Fitting a minibinder to a Bacteroidota nitroreductase

A tryptophan sits on a loop of this Bacteroidota nitroreductase, beside a site built from a beta strand and neighboring helices. The target was paired with a 90-residue minibinder, and a script mutated the best design so far in each round. All structures and binding effects here were computed rather than measured, and could be mistaken.

Target sequence: MVNEAEKLKELHEAYPREWFRKAPQVIVICGDHETAWKRGNDGKDHTDIDVAIATDHITLRAAELGLGTCWVCNFEPSKVVKALSLPGHIEPAVLLPIGRPEEAEIPPKKRKPLTDLVRFNGY

Starting binder: GSFLVIKVNHHGEEMSASVESDDDDERYRITEPIQAFVPPDPEEDYLIVALGRNKNGEYVVARLRADGSIEIEIVSEEEFERIYERYANQ

Co-folded model of the target and the binder:
């Protein structure tokens, strides 16, 4: 078993930004393609939708606790898969650093409101 | 720092999550997920990110605290039912 310090270091390499390394907690939200709901009419896999819903719930609840979050989607997925030894049907979809706003060092203006990312899921 | 891995699935109209802790103790690993993201008690300062059972059938709760830490606890059946009833009344 890779110890947790090694896993965290490898996870940081998937999105090598100084502020990301400083977050006290990182949640990795993964979709499970084997158990995801699939639309009966055309077989569309709803994993991405389910992940977005779960991530939005986490960010809203974190805000109620006074915690800041940032959706990180532009990471190198293969590095997360390797760092966490994820099975092939488990897709890492979002890295979600969580911490107090002072510790995040992410400019509030650059952290888009969730409505810009996922809440109005239309074109 | 530490990390959690939340796996999301959709069993009909509900979602559940499995949480992996940076703790190596297998008792603190959820193997039978029951519910994810239980709504907070308004008087409490945490978020329940996962609720389930370990391999021994014991109830396990993962909480995100207001200080940003994640706490995983084995709870009694009575505490589990109290937590789950709060969800069922949403």
């Amino acid at each position: 078993m890779v110890n947790e310090a090694e896993k965290l270091k490898e996870l940081h390499e998937a999105y090598p930004r100084e502020w990301f390394r400083k977050a006290p907690q990182v949640i990795v939200i993964c979709g499970d393609h084997e158990t995801a709901w699939k639309r009966g009419n055309d077989g569309k896999d709803h994993t991405d939708i389910d992940v977005a819903i779960a991530t939005d719930h986490i960010t809203l609840r974190a805000a109620e606790l006074g915690l800041g979050t940032c959706w990180v989607c532009n990471f190198e997925p293969s590095k997360v898969v390797k760092a966490l030894s994820l099975p092939g049907h488990i897709e890492p979809a979002v890295l979600l650093p969580i911490g107090r706003p002072e510790e995040a060092e992410i400019p509030p203006k650059k952290r888009k409101p969730l409505t810009d990312l996922v809440r109005f899921n239309g074109y | 720092g530490s990390f959690l891995v939340i796996k999301v699935n959709h069993h009909g109209e509900e979602m559940s999550a499995s949480v992996e802790s940076d703790d190596d103790d297998e008792r603190y690993r959820i193997t039978e997920p029951i519910q994810a993201f239980v709504p907070p008690d308004p008087e409490e300062d945490y978020l329940i990110v996962a609720l389930g059972r370990n391999k021994n059938g014991e109830y396990v709760v993962a909480r995100l605290r207001a200080d940003g830490s994640i706490e995983i606890e084995i709870v009694s059946e009575e505490e589990f039912e109290r937590i789950y009833e709060r969800y069922a009344n949403q």

The first design carried I6Q. The binder's Ile6, on its first strand, had packed against target Ile27 and made backbone hydrogen bonds to Val28 and Cys30. With I6Q, the binder was predicted to bind less avidly. No reliable pose emerged, perhaps because a polar amide suited that greasy neighbor poorly. The mutation was dropped.

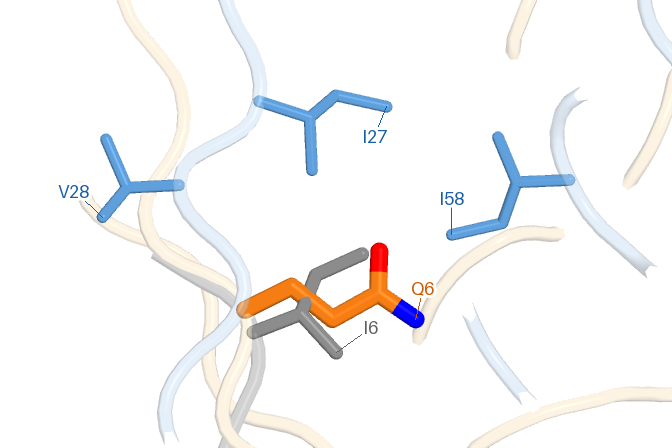
I6Q beside target Ile27, Val28 and Ile58, with the old side chain gray, the new one orange and target residues blue. Only one of the repeated predictions is pictured each time, with dashes for its possible hydrogen bonds; the text follows the consensus of the predictions, so the two can differ.

Next came P39R, L47E and I70E together. Binder Pro39 had grazed target Arg61, Leu47 had rested against that arginine, and Ile70 had leaned on target Gln25. When the trio was modeled, the complex was destabilized, and its geometry was uncertain. Swapping nonpolar side chains for charges may have been costly, though no single mutation could be blamed. None was kept.

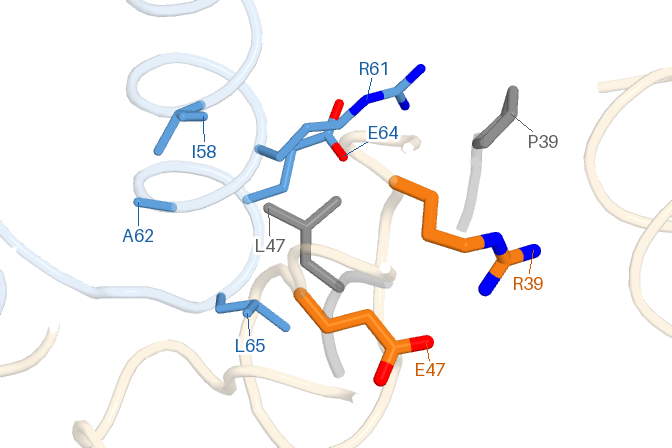
L47E and P39R, laid onto the earlier design's pose, near target Ile58, Arg61, Glu64 and Leu65.

L47V shortened that same leucine, on the binder's fourth strand against target Arg61. This variant was expected to bind about as well as the starting design. Valine touched target Arg61 and Leu65, apparently preserving enough nonpolar contact. The leucine stayed.

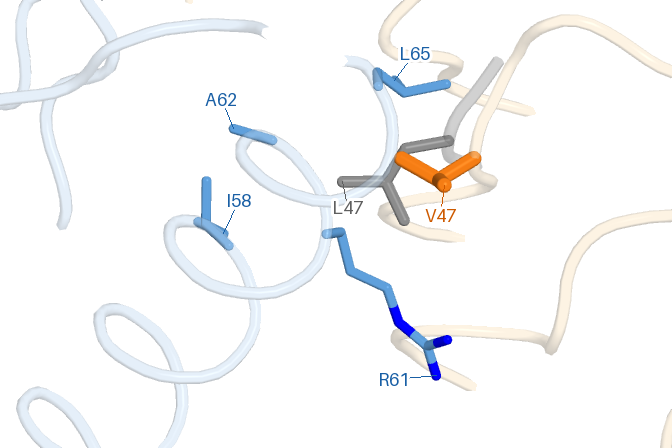
L47V among target Ile58, Arg61, Ala62 and Leu65.

Another design combined N9H, R65G and A66E. Binder Asn9 had packed on target Thr35, while Arg65 and Ala66 had only brushed the region around target Leu65 and Leu67. Predicted affinity rose, making this the best design so far. His9 hydrogen-bonded to target Asp32, Glu66 made a backbone hydrogen bond to target Arg100, and binder His10 gained one to Thr35. The credit could not be divided, and all three went forward.

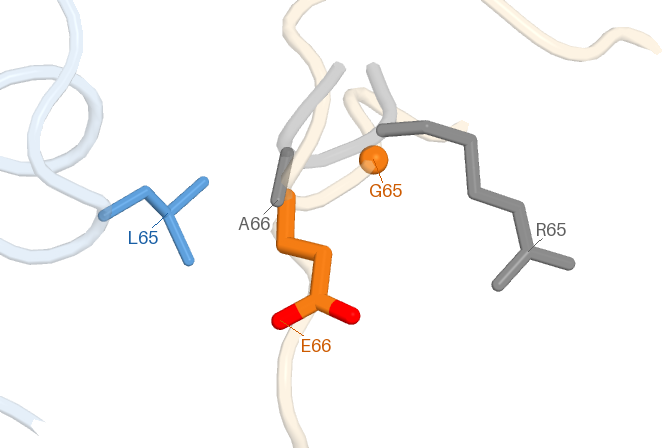
A66E and R65G near target Leu65.

F3L, L64M and E66M followed. Binder Phe3 had nestled among target Lys7, Leu8, Leu11, Val26 and Leu84. Binder Leu64 had touched target Ala62, Leu65, Leu67 and Ile98, and Glu66 had held its bond to Arg100. With these mutations, the binder was predicted to bind far less avidly. The model settled on no trustworthy pose. Leucine might have underfilled the ring's hydrophobic pocket, but either methionine could also have hurt. The set was discarded.

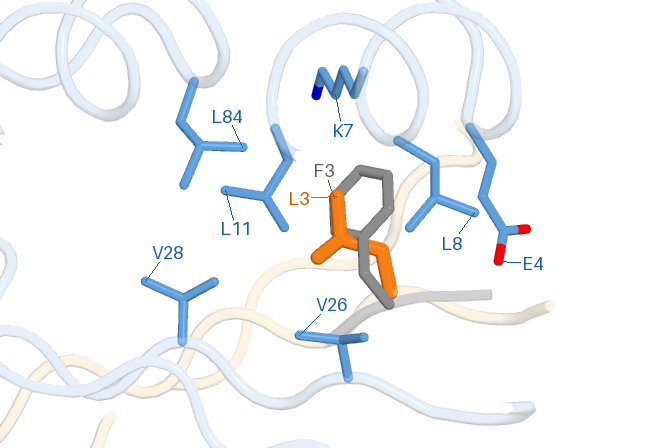
F3L among target Lys7, Leu8, Leu11, Val26, Val28 and Leu84.

F37V replaced a ring on the binder's third strand that had lain against Ala54, His57 and Ile58 of a target helix. In the model, the complex was destabilized. No dependable pose was found, though valine plausibly covered too little of the helix. Phe37 was retained.

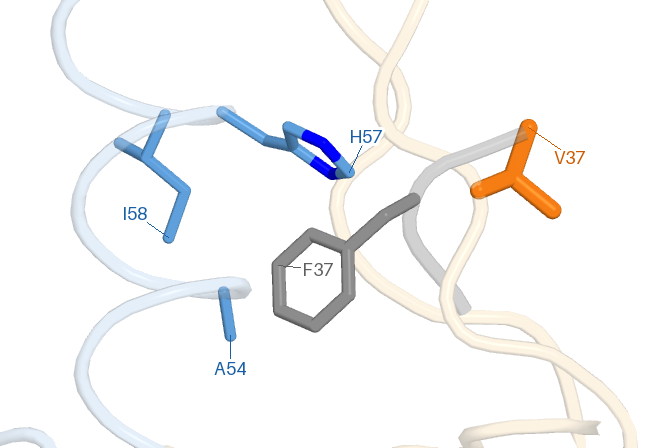
F37V facing target Ala54, His57 and Ile58.

D22S altered a binder loop aspartate that had touched target Glu4. The variant was expected to bind on par with the best design so far. Serine hydrogen-bonded to Glu4, and binder Asp24 no longer sat close to that like charge. Neither apparent benefit moved the outcome, so the mutation was left behind.

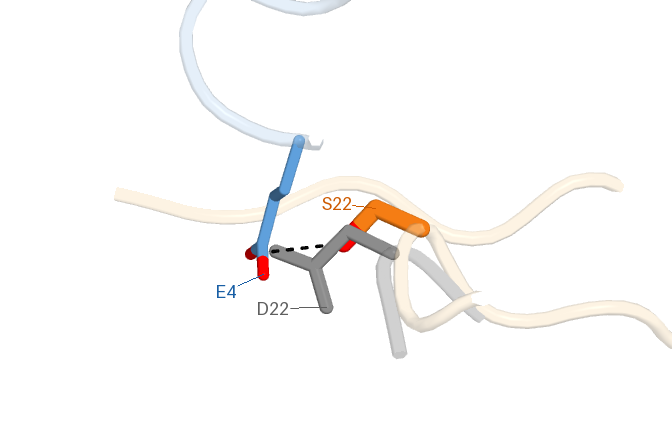
D22S next to target Glu4.

D24E was then paired with F37P. Binder Asp24 had sat against target Glu4, and Phe37 against the helix bearing Ile58. Predicted affinity sank far below that of the best design so far, with no credible pose. Proline removes both the ring and a backbone hydrogen-bond donor from a strand, making it the likelier culprit, although glutamate also preserved an unfavorable charge. Both were rejected.

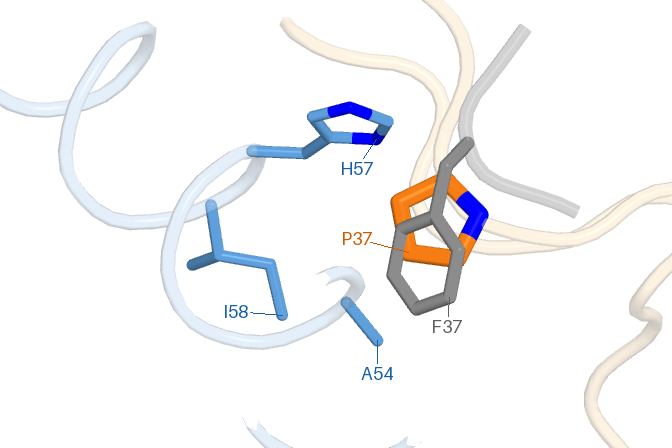
F37P facing target Ala54, His57 and Ile58.

F37Y added a hydroxyl to the binder ring lying on target Ala54, His57 and Ile58. With F37Y, the binder was predicted to hold the target less tightly. The pose was again unresolved. Taken with valine and proline, this suggested that the spot suited a ring both large and nonpolar, and phenylalanine remained.

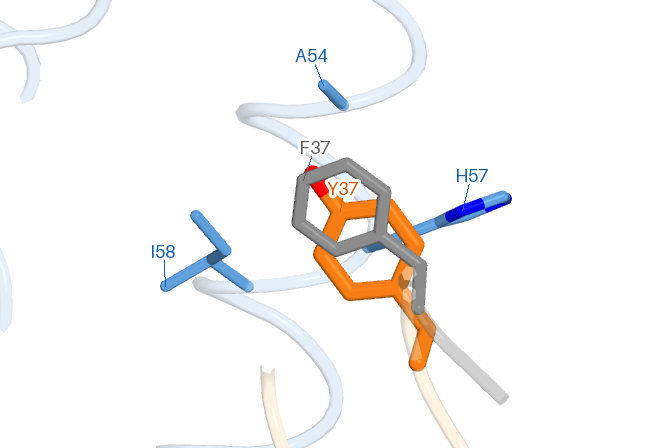
F37Y beside target Ala54, His57 and Ile58.

H9G and P39A came together. Binder His9 had hydrogen-bonded to target Asp32, while Pro39 had no consistent target contact. When the pair was modeled, the complex was stabilized, and this became the best design so far. Gly9 hardly touched the target and Ala39 found no stable partner, but binder His10 now paired backbone to backbone with target Thr35. Glycine's flexibility may have let the strand meet that loop, although alanine's share was unknown.

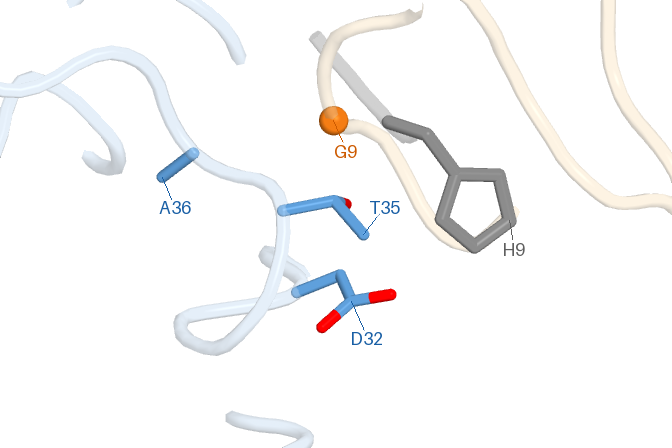
H9G near target Asp32, Thr35 and Ala36.

G68S added a side chain on the binder's sixth strand, where glycine had skimmed target Gln25, Leu67 and Ile98. This variant was expected to bind more weakly than the best design so far. Ser68 made a backbone hydrogen bond to Gln25 and touched target Gly99, while binder Leu64 shifted from target Arg61 to Leu67. The contacts did not clearly explain the loss, and glycine was kept.

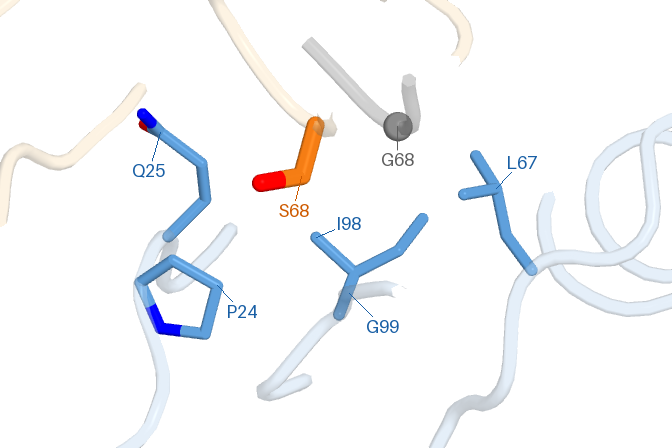
G68S among target Gln25, Leu67, Ile98 and Gly99.

E66A restored the original alanine in the binder loop where glutamate had made a backbone hydrogen bond to target Arg100. Predicted affinity climbed far above that of the best design so far, and the mutation was adopted. Ala66 packed on target Leu65, and the pose shifted. Binder Phe3 and Val5 gained contact with target Val28, while Ser2 gave up its backbone pairing with target Pro24 and Val26. A small nonpolar residue probably seated better beside the leucine, which hinted that the earlier triple mutant had gained in spite of its glutamate.

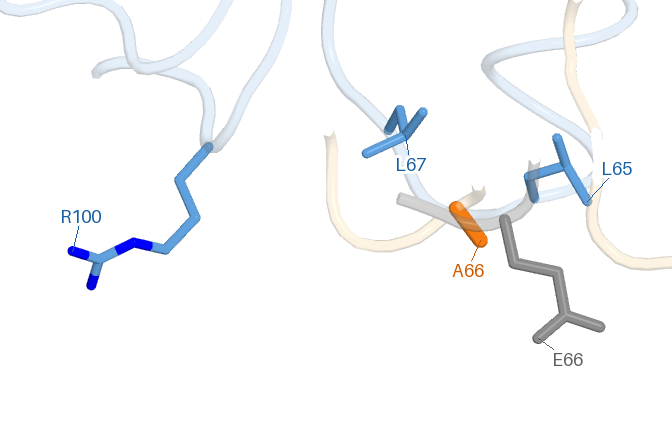
E66A near target Leu65, Leu67 and Arg100.

S21D, P42Y and G68Q were tried as a group. Binder Ser21 had grazed target Glu4, Pro42 had grazed Arg61, and Gly68 had made a backbone hydrogen bond to Gln25. With these mutations, the binder was predicted to bind much less avidly. Asp21 and Tyr42 made little contact. Gln68 packed on target Gln25 and Leu67 and bonded to the backbone of Ile98, but binder Phe3 lost target Leu8 and Val28. As with serine, a side chain at position 68 may have nudged the binder out of place, though it was not isolated here. The group was dropped.

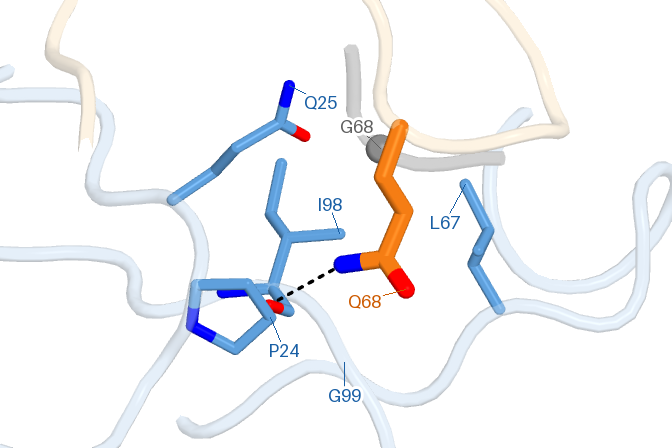
G68Q among target Gln25, Leu67, Ile98 and Gly99.

G9N brought back the starting asparagine where the binder's glycine had lightly touched target Thr35, Ala36 and Asp50. The modeled complex was greatly destabilized. Asn9 hydrogen-bonded to Thr35, but binder His10 lost its backbone pairing with that threonine, and Phe3 lost target Val28. The pairing had also been absent with histidine at position 9, so glycine probably allowed a backbone shape worth more than a side-chain bond. Gly9 stayed.

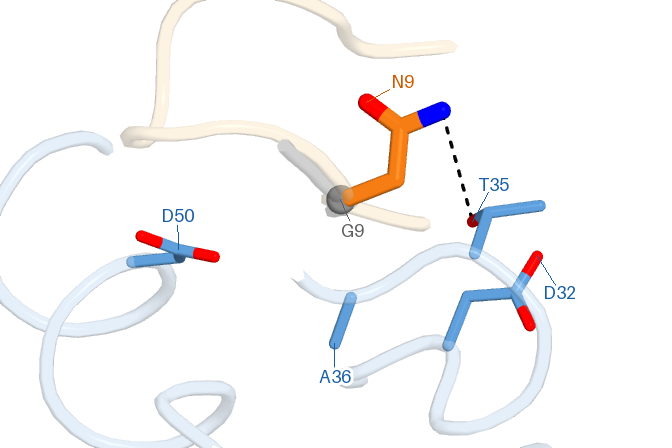
G9N near target Asp32, Thr35, Ala36 and Asp50.

K7F replaced a lysine on the binder's first strand that had packed on target Ile90. The variant was expected to bind more strongly, and it became the best design so far. Phe7 touched the same isoleucine, where an aromatic ring likely made a better hydrophobic partner than a flexible, charged chain.

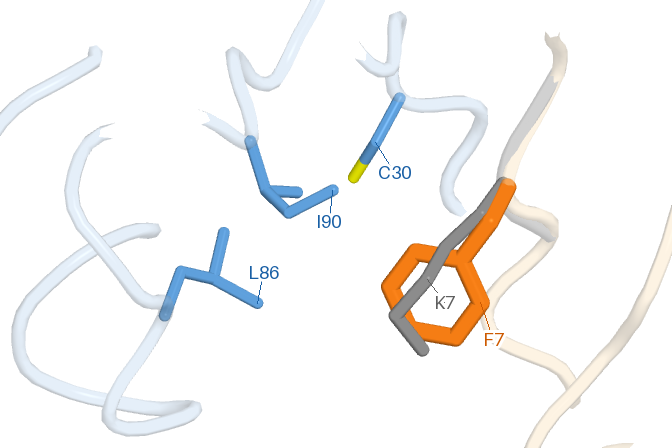
K7F beside target Cys30, Leu86 and Ile90.

L47I rearranged the binder leucine that by now touched target Ile58, Arg61, Ala62 and Leu65. Predicted affinity fell steeply, and the mutation was rejected. Isoleucine reached only Arg61 and Leu65, while binder Phe3 lost target Val28 and Val8 lost target Val51. Valine, which also branches near the backbone, had been tolerated in an earlier design, so branching alone was no explanation. The shifted pose may have depended more on leucine's exact shape.

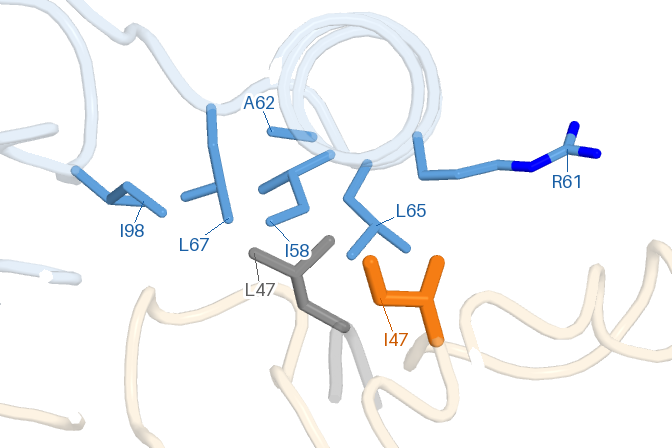
L47I among target Ile58, Arg61, Ala62 and Leu65.

The best design overall was the one that introduced K7F. It differed from the start by K7F, N9G, P39A and R65G, and was predicted to bind far better, with a confidently modeled interface.

Final binder: GSFLVIFVGHHGEEMSASVESDDDDERYRITEPIQAFVAPDPEEDYLIVALGRNKNGEYVVARLGADGSIEIEIVSEEEFERIYERYANQ

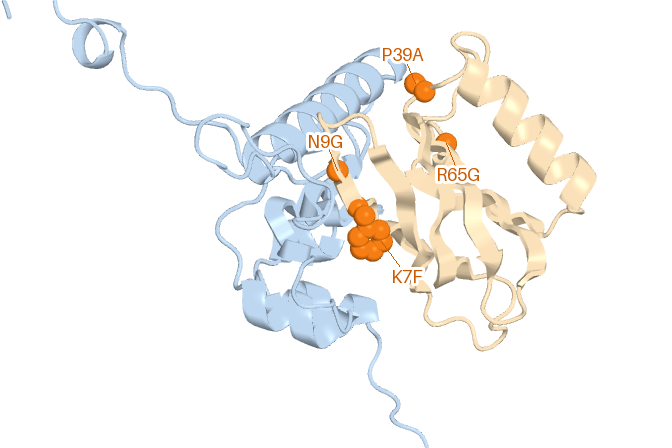
The whole final complex, with the target pale blue, the binder pale orange and side chains that differ from the start shown as orange spheres.

For this target, the predictions favored a binder strand paired with the backbone of target Val28, Cys30 and Asp32, and lined with hydrophobic side chains. Binder Phe3 lay by target Leu8, Leu11 and Val28, Ile6 by target Ile27, and Phe7 by target Ile90. Glycine was preferred at binder position 9, apparently letting His10 pair with target Thr35 beside the loop's tryptophan, Trp37.

Along the target helix bearing Ile58 and Arg61, the predictions favored leucine at binder position 47 and phenylalanine at 37, although in the final model it was the neighboring Val38 that packed there. They also favored small residues nearby, alanine at binder position 66 and glycine at 68. They argued against glutamine at 6, isoleucine at 47, glutamate at 66, and adding side chains at 9 or 68, even when those brought new hydrogen bonds.